Mutating a nanobody against universal stress protein UspA

The target was universal stress protein UspA from Gammaproteobacteria: MFKTILMPIDLQETHLAVKAVKIAIDEARKHSAEIHVLTVIPGFGMPLVSTFFPDNTIKDAMKTVAKELKKYIASNIPNDITTHPHIAEGSPAERILNLAEKLKSDLIIIPSHAQSLGQVFLGSCAAKVVEHARCSVMVIKG

The starting nanobody, numbered sequentially along its chain, was: EVQLVESGGGLVQAGGSLRLSCVASGINLRNSVRAWYRQPPGNERDWVATIFRSESDYADSVKGRFTVSRDNAKNTLYLQMNSLEPEDTATYYCWDLKYGIWGQGTLVTVSS

Structure prediction before any mutation:
């Protein structure tokens, strides 16, 4: 059923991804799917208010983040599952949706976090992805 | 109040060493991308080093001489600077990507 799974991960908040990673592995094994791991800089919790970054500060960080993403994948996803790293700069929701379209992903597994008793609070990124994705979206809380 | 405060700058002779510290308050920096930049007198701010989790990278001009590290228990970022040269004279700034913030800087002067 699912053959191309897109899983965005904020490497600065990996504790939020633990369940999502486990579920992605299970889905990939069930369906012989490949996993595309995307991280977006500066991060998924960044305020939408204009943030000025001096020239090249994001570029200076990209190499270091890329190395860490590869280590994260090697440490957290079994090597028998075909996995592809992706790094993008910009708005997380837009980059997730654009990559999902490019890859023709059939499932997006997005980590999220409930904050209110009796109410589910989706992060603004997860909410935008759910609203605009053209494929199935699985939001994993916890 | 979220702040980064650098310290450890001063006057040092060429060939000497200094260790800079950047203490964070009001935020937990355990998992953020952290970097050191420097601004030589009359020049633009230049990248020095980046640390993120287990990875670090350095500008070519400081490779082998400078080491970035952190102490999560003290919420502190370090820059160990060895074999200092007069060209290393600058105001050094720490920077955090997650929150998009800079410290106020600490001056390092390397005399010949």
């Amino acid at each position: 059923m699912f053959k191309t799974i897109l899983m965005p991960i904020d490497l600065q908040e990996t504790h939020l991804a633990v369940k999502a990673v486990k579920i992605a592995i299970d889905e990939a094994r069930k369906h012989s799917a490949e996993i595309h791991v995307l991280t977006v800089i500066p991060g998924f919790g960044m305020p939408l208010v204009s943030t000025f970054f001096p020239d090249n500060t994001i570029k200076d960080a990209m190499k270091t983040v890329a190395k860490e993403l590869k280590k994260y994948i090697a440490s957290n996803i079994p090597n028998d599952i075909t996995t592809h790293p992706h790094i993008a700069e910009g708005s997380p929701a837009e980059r997730i949706l654009n990559l999902a379209e490019k890859l023709k992903s059939d499932l997006i597994i997005i980590p999220s976090h409930a904050q209110s008793l009796g109410q589910v609070f989706l992060g603004s990124c997860a909410a935008k992805v759910v609203e605009h994705a053209r494929c199935s979206v699985m939001v994993i809380k916890g | 109040e979220v702040q980064l405060v650098e310290s450890g700058g001063g006057l040092v002779q060429a060939g000497g060493s200094l260790r800079l510290s950047c203490v964070a308050s009001g935020i937990n920096l355990r998992n953020s991308v952290r970097a050191w930049y420097r601004q030589p007198p009359g020049n633009e701010r230049d990248w020095v080093a980046t640390i993120f989790r287990s990875e670090s990278d350095y500008a070519d001009s400081v490779k082998g001489r400078f080491t970035v590290s952190r102490d999560n228990a003290k919420n502190t970022l370090y820059l160990q600077m060895n074999s200092l040269e007069p060209e290393d004279t600058a105001t050094y700034y720490c920077w955090d990507l997650k929150y998009g913030i800079w410290g106020q800087g600490t001056l390092v002067t390397v005399s010949s």

The structures and effects described here came from a structural model, and remain likely but unverified predictions.

Let's begin with Ser32Arg + Val33Ile + Glu55Leu. This variant was predicted to engage the target far less tightly than the template, meaning the best design so far. In CDR1, Ser32 had grazed the target's Gln12 and Val33 had made a backbone hydrogen bond to it. In CDR2, Glu55 had formed a salt bridge with the target's Lys71, which leucine cannot do. No reliable pose emerged, and no single mutation could be blamed.

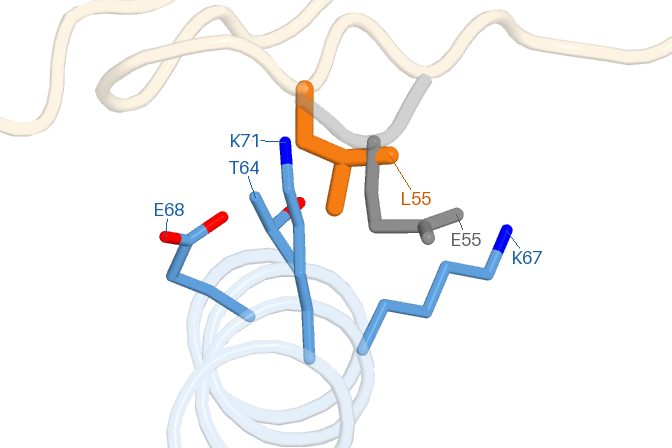
Glu55Leu near the target's Lys67, Glu68 and Lys71, with the old side chain gray, the new one orange and target residues blue. In every panel, a dashed line is a polar contact in that particular model; the text goes by what most predictions agree on, which may be fewer bonds.

Relative to the template, Phe52Pro + Glu55Leu + Asp57Asn probably bound far worse. Phe52 had nestled against the target's Leu11, Gln12, Val65 and Glu68, while Asp57 had paired with its Lys63 and Lys67. Losing an aromatic ring and two negative charges together plausibly removed too much, and the model could not place the binder with confidence.

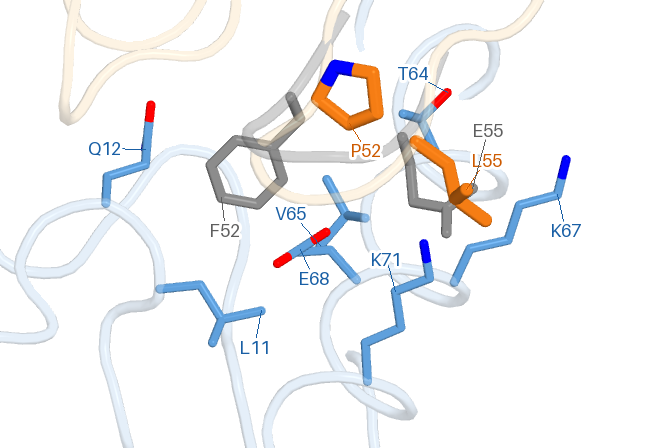
Phe52Pro and Glu55Leu, overlaid on the template's pose, near the target's Leu11, Gln12, Val65, Glu68 and Lys71.

With Gly100Gln, predicted binding held roughly steady. This CDR3 glycine had only brushed the target's Phe53, whereas glutamine reached its Pro42 and Leu48. Extra contact did not automatically buy anything, and the template stayed.

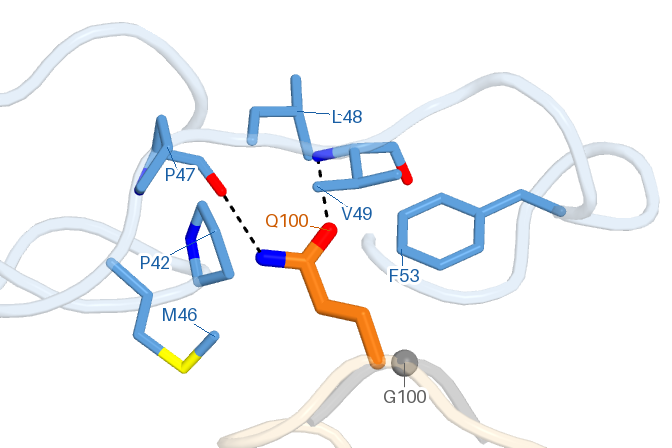
Gly100Gln near the target's Pro42, Leu48 and Phe53.

For Asn31Thr + Ser56Phe + Gly100Ser, the bottom line was poorer predicted binding. Thr31 lay against the target's Gln12 as asparagine had, Phe56 found no lasting contact, and Ser100 met the target's Phe44. Despite some gains elsewhere, the binder's Val33 lost its hydrogen bond to Gln12, and its Asp57 stopped packing against the target's Lys63. The individual effects could not be separated.

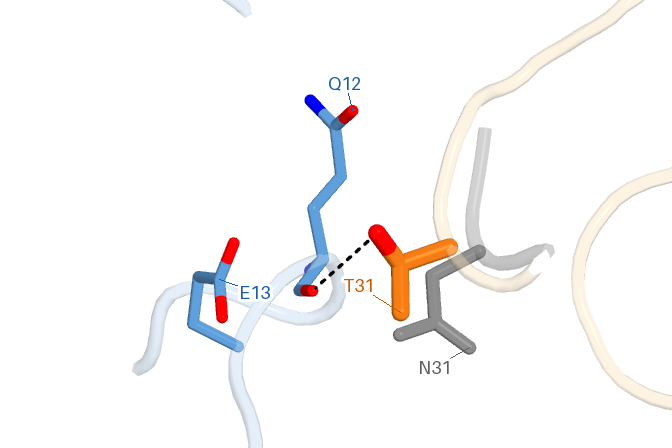
Asn31Thr near the target's Gln12 and Glu13.

The binder bearing Arg34Met was expected to engage the target more tightly, and it became the template. Neither side chain at this CDR1 position touched the target consistently, so contacts did not explain the gain. Methionine may have suited the nanobody's own fold better.

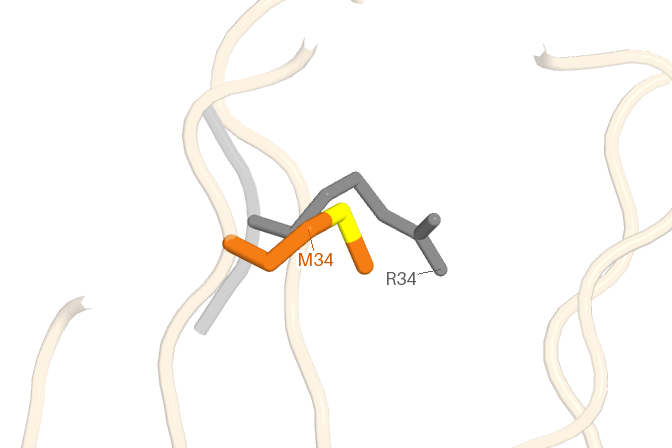
Arg34Met, with no target residue close enough to draw.

Against that new template, Asp57Phe probably bound far worse. Look at what the aspartate had been doing on the target's helix: bridging Lys63 and Lys67 and hydrogen bonding to Thr64. A phenyl ring offers neither the charge nor the hydrogen-bonding atoms, which likely explained why no credible pose was found.

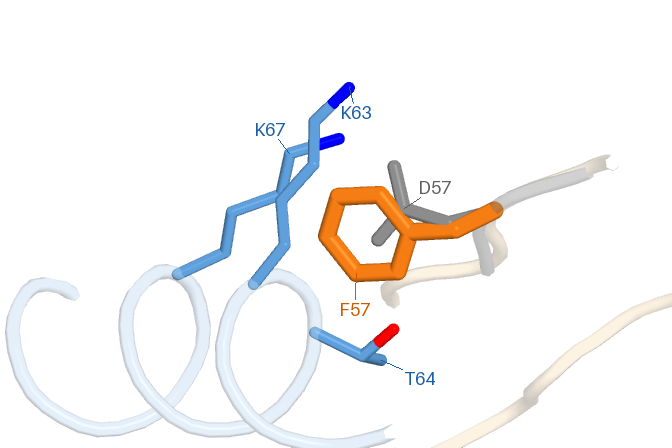
Asp57Phe, overlaid on the template's pose, near the target's Lys63, Thr64 and Lys67.

With Asn31Leu + Arg53Trp + Asp57Ile, predicted binding deteriorated sharply. Asn31 had hardly touched the target, but Arg53 had hydrogen bonded to the target's Thr14 and Leu11 backbone, and Asp57 had held its lysines. All three polar side chains became hydrophobic, and the pose became uncertain. Losing the aspartate might alone have been enough.

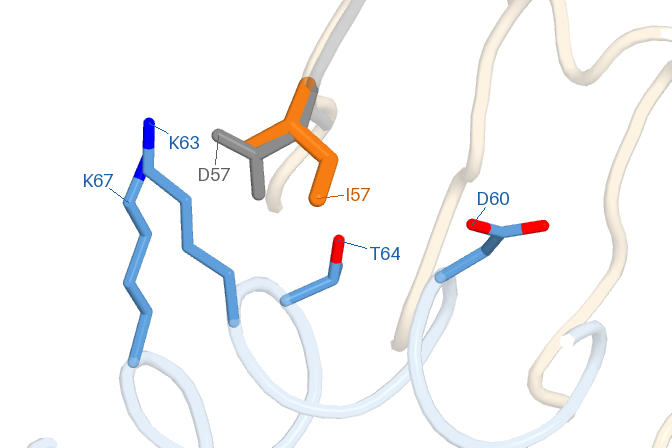
Asp57Ile, overlaid on the template's pose, near the target's Lys63, Thr64 and Lys67.

The verdict on Asp57Tyr was much poorer predicted binding, again without a dependable pose. Tyrosine can hydrogen bond, but it is bulky and neutral, and apparently could not replace a compact carboxylate beside the target's Lys63 and Lys67.

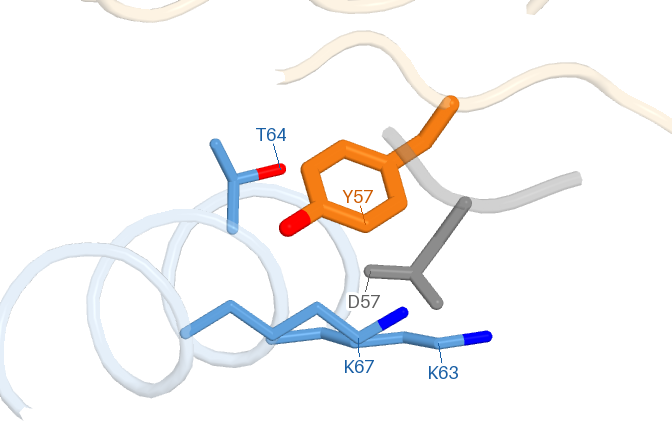
Asp57Tyr near the target's Lys63, Thr64 and Lys67.

The binder carrying Thr50Asp was predicted to hold the target far less tightly. Thr50, in CDR2, had rested against the target's Thr64, and with aspartate the model settled on no clear arrangement. A negative charge was probably costly in this packed spot, near the target's own Asp60.

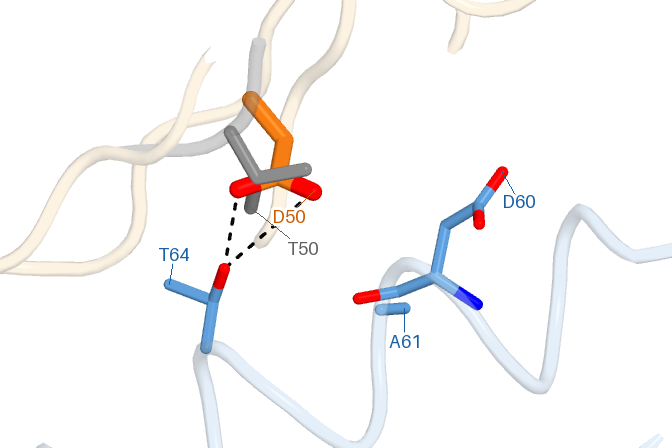
Thr50Asp near the target's Asp60, Ala61 and Thr64.

Compared with the template, Tyr99Arg probably bound far worse. The CDR3 tyrosine had lain against the target's Pro47, a favorable partner for an aromatic ring, while arginine made no stable contact. The binder's framework Tyr37 also lost its hold on the target's Asp60, suggesting a disturbance that spread beyond the loop.

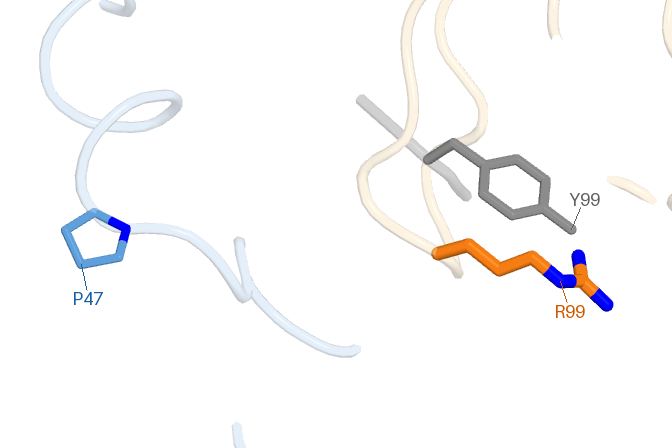
Tyr99Arg near the target's Pro47.

With Arg53Lys + Glu55Thr + Trp95Tyr, predicted binding improved, and all three mutations entered the template. Lys53 kept the hydrogen bond to the target's Leu11 backbone but gave up the one to Thr14. Glu55 had bridged to the target's Lys71 while sitting close to its negatively charged Glu68; threonine could hydrogen bond to both without that repulsion. In CDR3, Tyr95 packed against the target's Thr57 as tryptophan had. Relief of charge repulsion was an attractive explanation, but no variant isolated it.

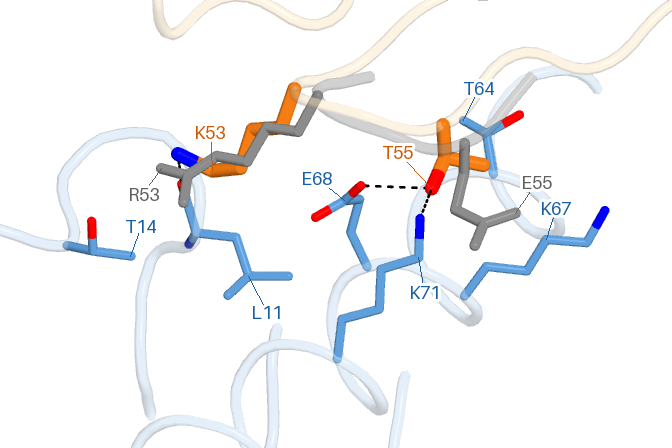
Glu55Thr and Arg53Lys near the target's Leu11, Thr14, Glu68 and Lys71.

The bottom line on Gly100Gln, in this new background, was essentially unaffected predicted binding. Glutamine reached the target's Pro42 and Pro47, where glycine had only skimmed Phe53. Once more the added contact brought no clear benefit, and glycine stayed.

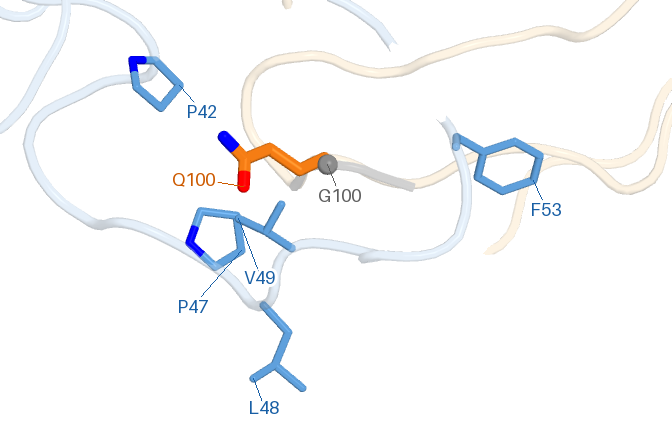
Gly100Gln near the target's Pro42, Pro47 and Phe53.

The Ser32Ala binder was expected to engage the target less tightly than the template. Both side chains merely grazed the target's Gln12, yet the pose shifted, and the binder's Tyr37 let go of the target's Asp60 and hydrogen bonded to its Thr57 backbone instead. The serine hydroxyl may have helped to shape CDR1.

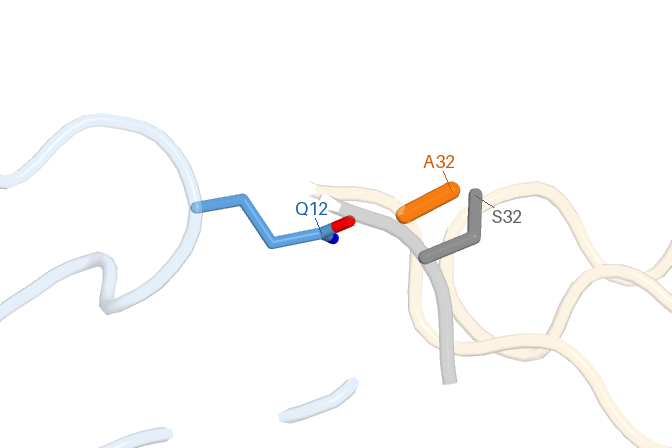
Ser32Ala near the target's Gln12.

Relative to the template, Phe52Leu + Lys53Gly + Tyr95Trp probably bound far worse. Leucine kept most of the phenylalanine's partners but missed the target's Gln12. Glycine lost the hydrogen bond to the target's Leu11 and most of the contact with Glu68. Trp95 still lay on the target's Thr57 and also reached Ala61, and the pose moved. Since tryptophan had served in earlier templates, the trimmed CDR2 side chains were the likelier cause.

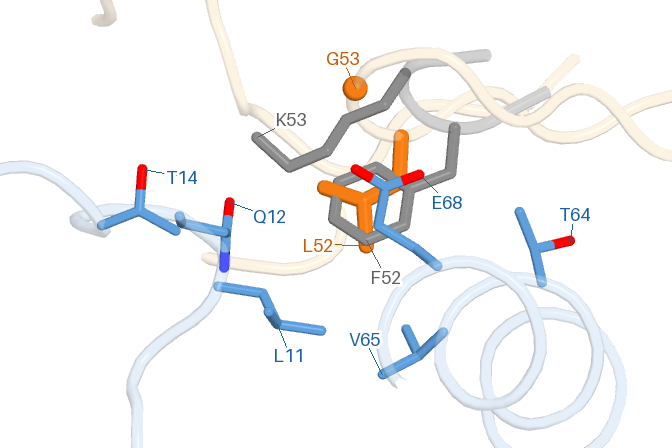
Phe52Leu and Lys53Gly near the target's Leu11, Gln12, Val65 and Glu68.

With Asp57Thr, predicted binding deteriorated. Threonine preserved a hydrogen bond to the target's Thr64 and packed against Lys67, but both salt bridges vanished. Notice that it did less harm than the aromatic replacements had. Being small and polar seemed to do part of the job, with charge supplying the rest.

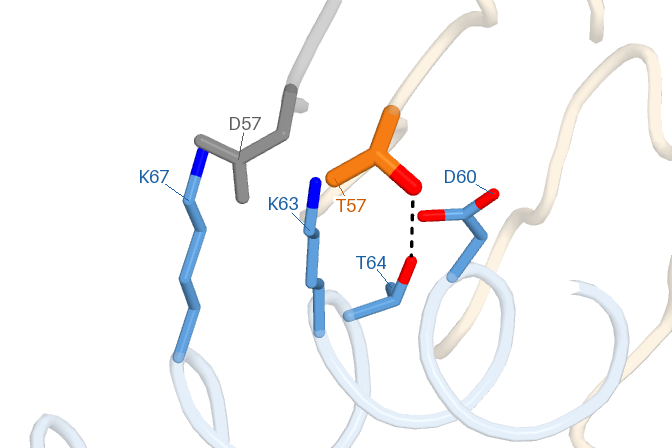
Asp57Thr near the target's Lys63, Thr64 and Lys67.

For Ser56Ile, the result was improved predicted binding, and it joined the template. Neither residue kept steady contact with the target, and the binder's Asn31 and Val33 actually lost interactions with the target's Gln12. The contacts offered no explanation, though a beta-branched side chain might have steadied CDR2.

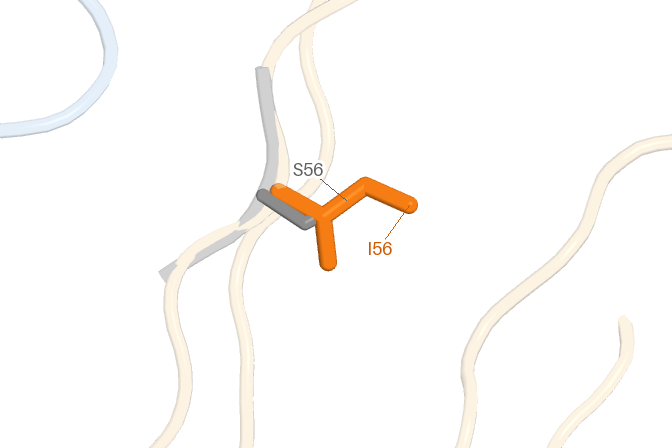
Ser56Ile, with no target residue close enough to draw.

The binder bearing Ser54Gly was predicted to engage the target about as tightly as the template. Glycine kept the backbone hydrogen bond to the target's Glu68 while losing serine's side-chain bonds to Glu68 and Lys71. The hydroxyl therefore seemed dispensable, although with no clear gain the serine stayed.

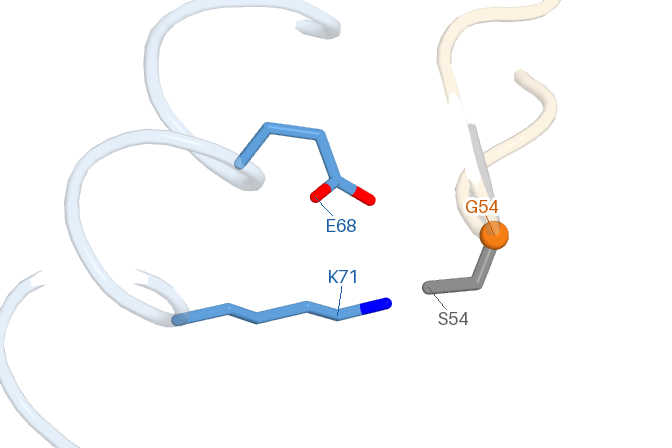
Ser54Gly near the target's Glu68 and Lys71.

That left Arg34Met + Arg53Lys + Glu55Thr + Ser56Ile + Trp95Tyr as the best design, with a confidently modelled interface and far better predicted binding than the start.

Its sequence was: EVQLVESGGGLVQAGGSLRLSCVASGINLRNSVMAWYRQPPGNERDWVATIFKSTIDYADSVKGRFTVSRDNAKNTLYLQMNSLEPEDTATYYCYDLKYGIWGQGTLVTVSS

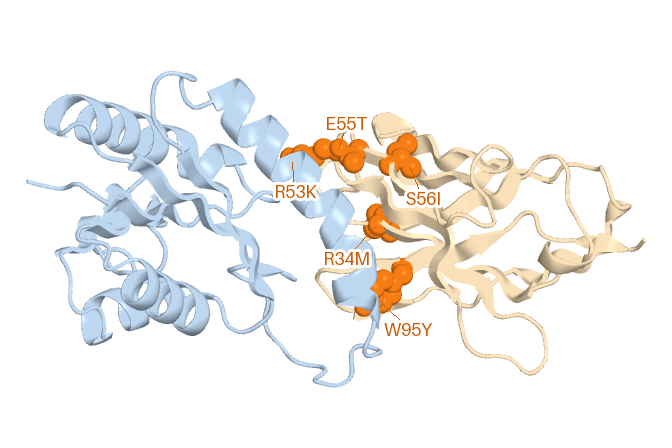
The final complex, with the target pale blue, the binder pale orange and side chains that differ from the start as orange spheres.

So what did this target want? The predictions favored a CDR2 matched to its charged helix. The clearest requirement was aspartate at binder position 57, facing the target's Lys63, Thr64 and Lys67. Beside it, the best design had an uncharged threonine at 50, phenylalanine at 52 against the target's Leu11, Gln12 and Val65, and lysine at 53 reaching the Leu11 backbone. A neutral, hydrogen-bonding threonine at 55 sat by the target's Glu68 and Lys71, though the evidence for 52, 53 and 55 came only from combined mutations.

Around that core, the binder's Tyr37 and Trp47 met the target's Asp60, its Tyr95 and Trp102 covered the target's Thr57, and its Lys98 paired with the target's Glu13. The predictions also favored Ser32, Met34 and Ile56 in the binder, despite little or no direct contact, and tolerated changes at 54 and 100. They argued against neutral and especially aromatic residues at 57, aspartate at 50, arginine in place of Tyr99, and shrinking 52 and 53 together.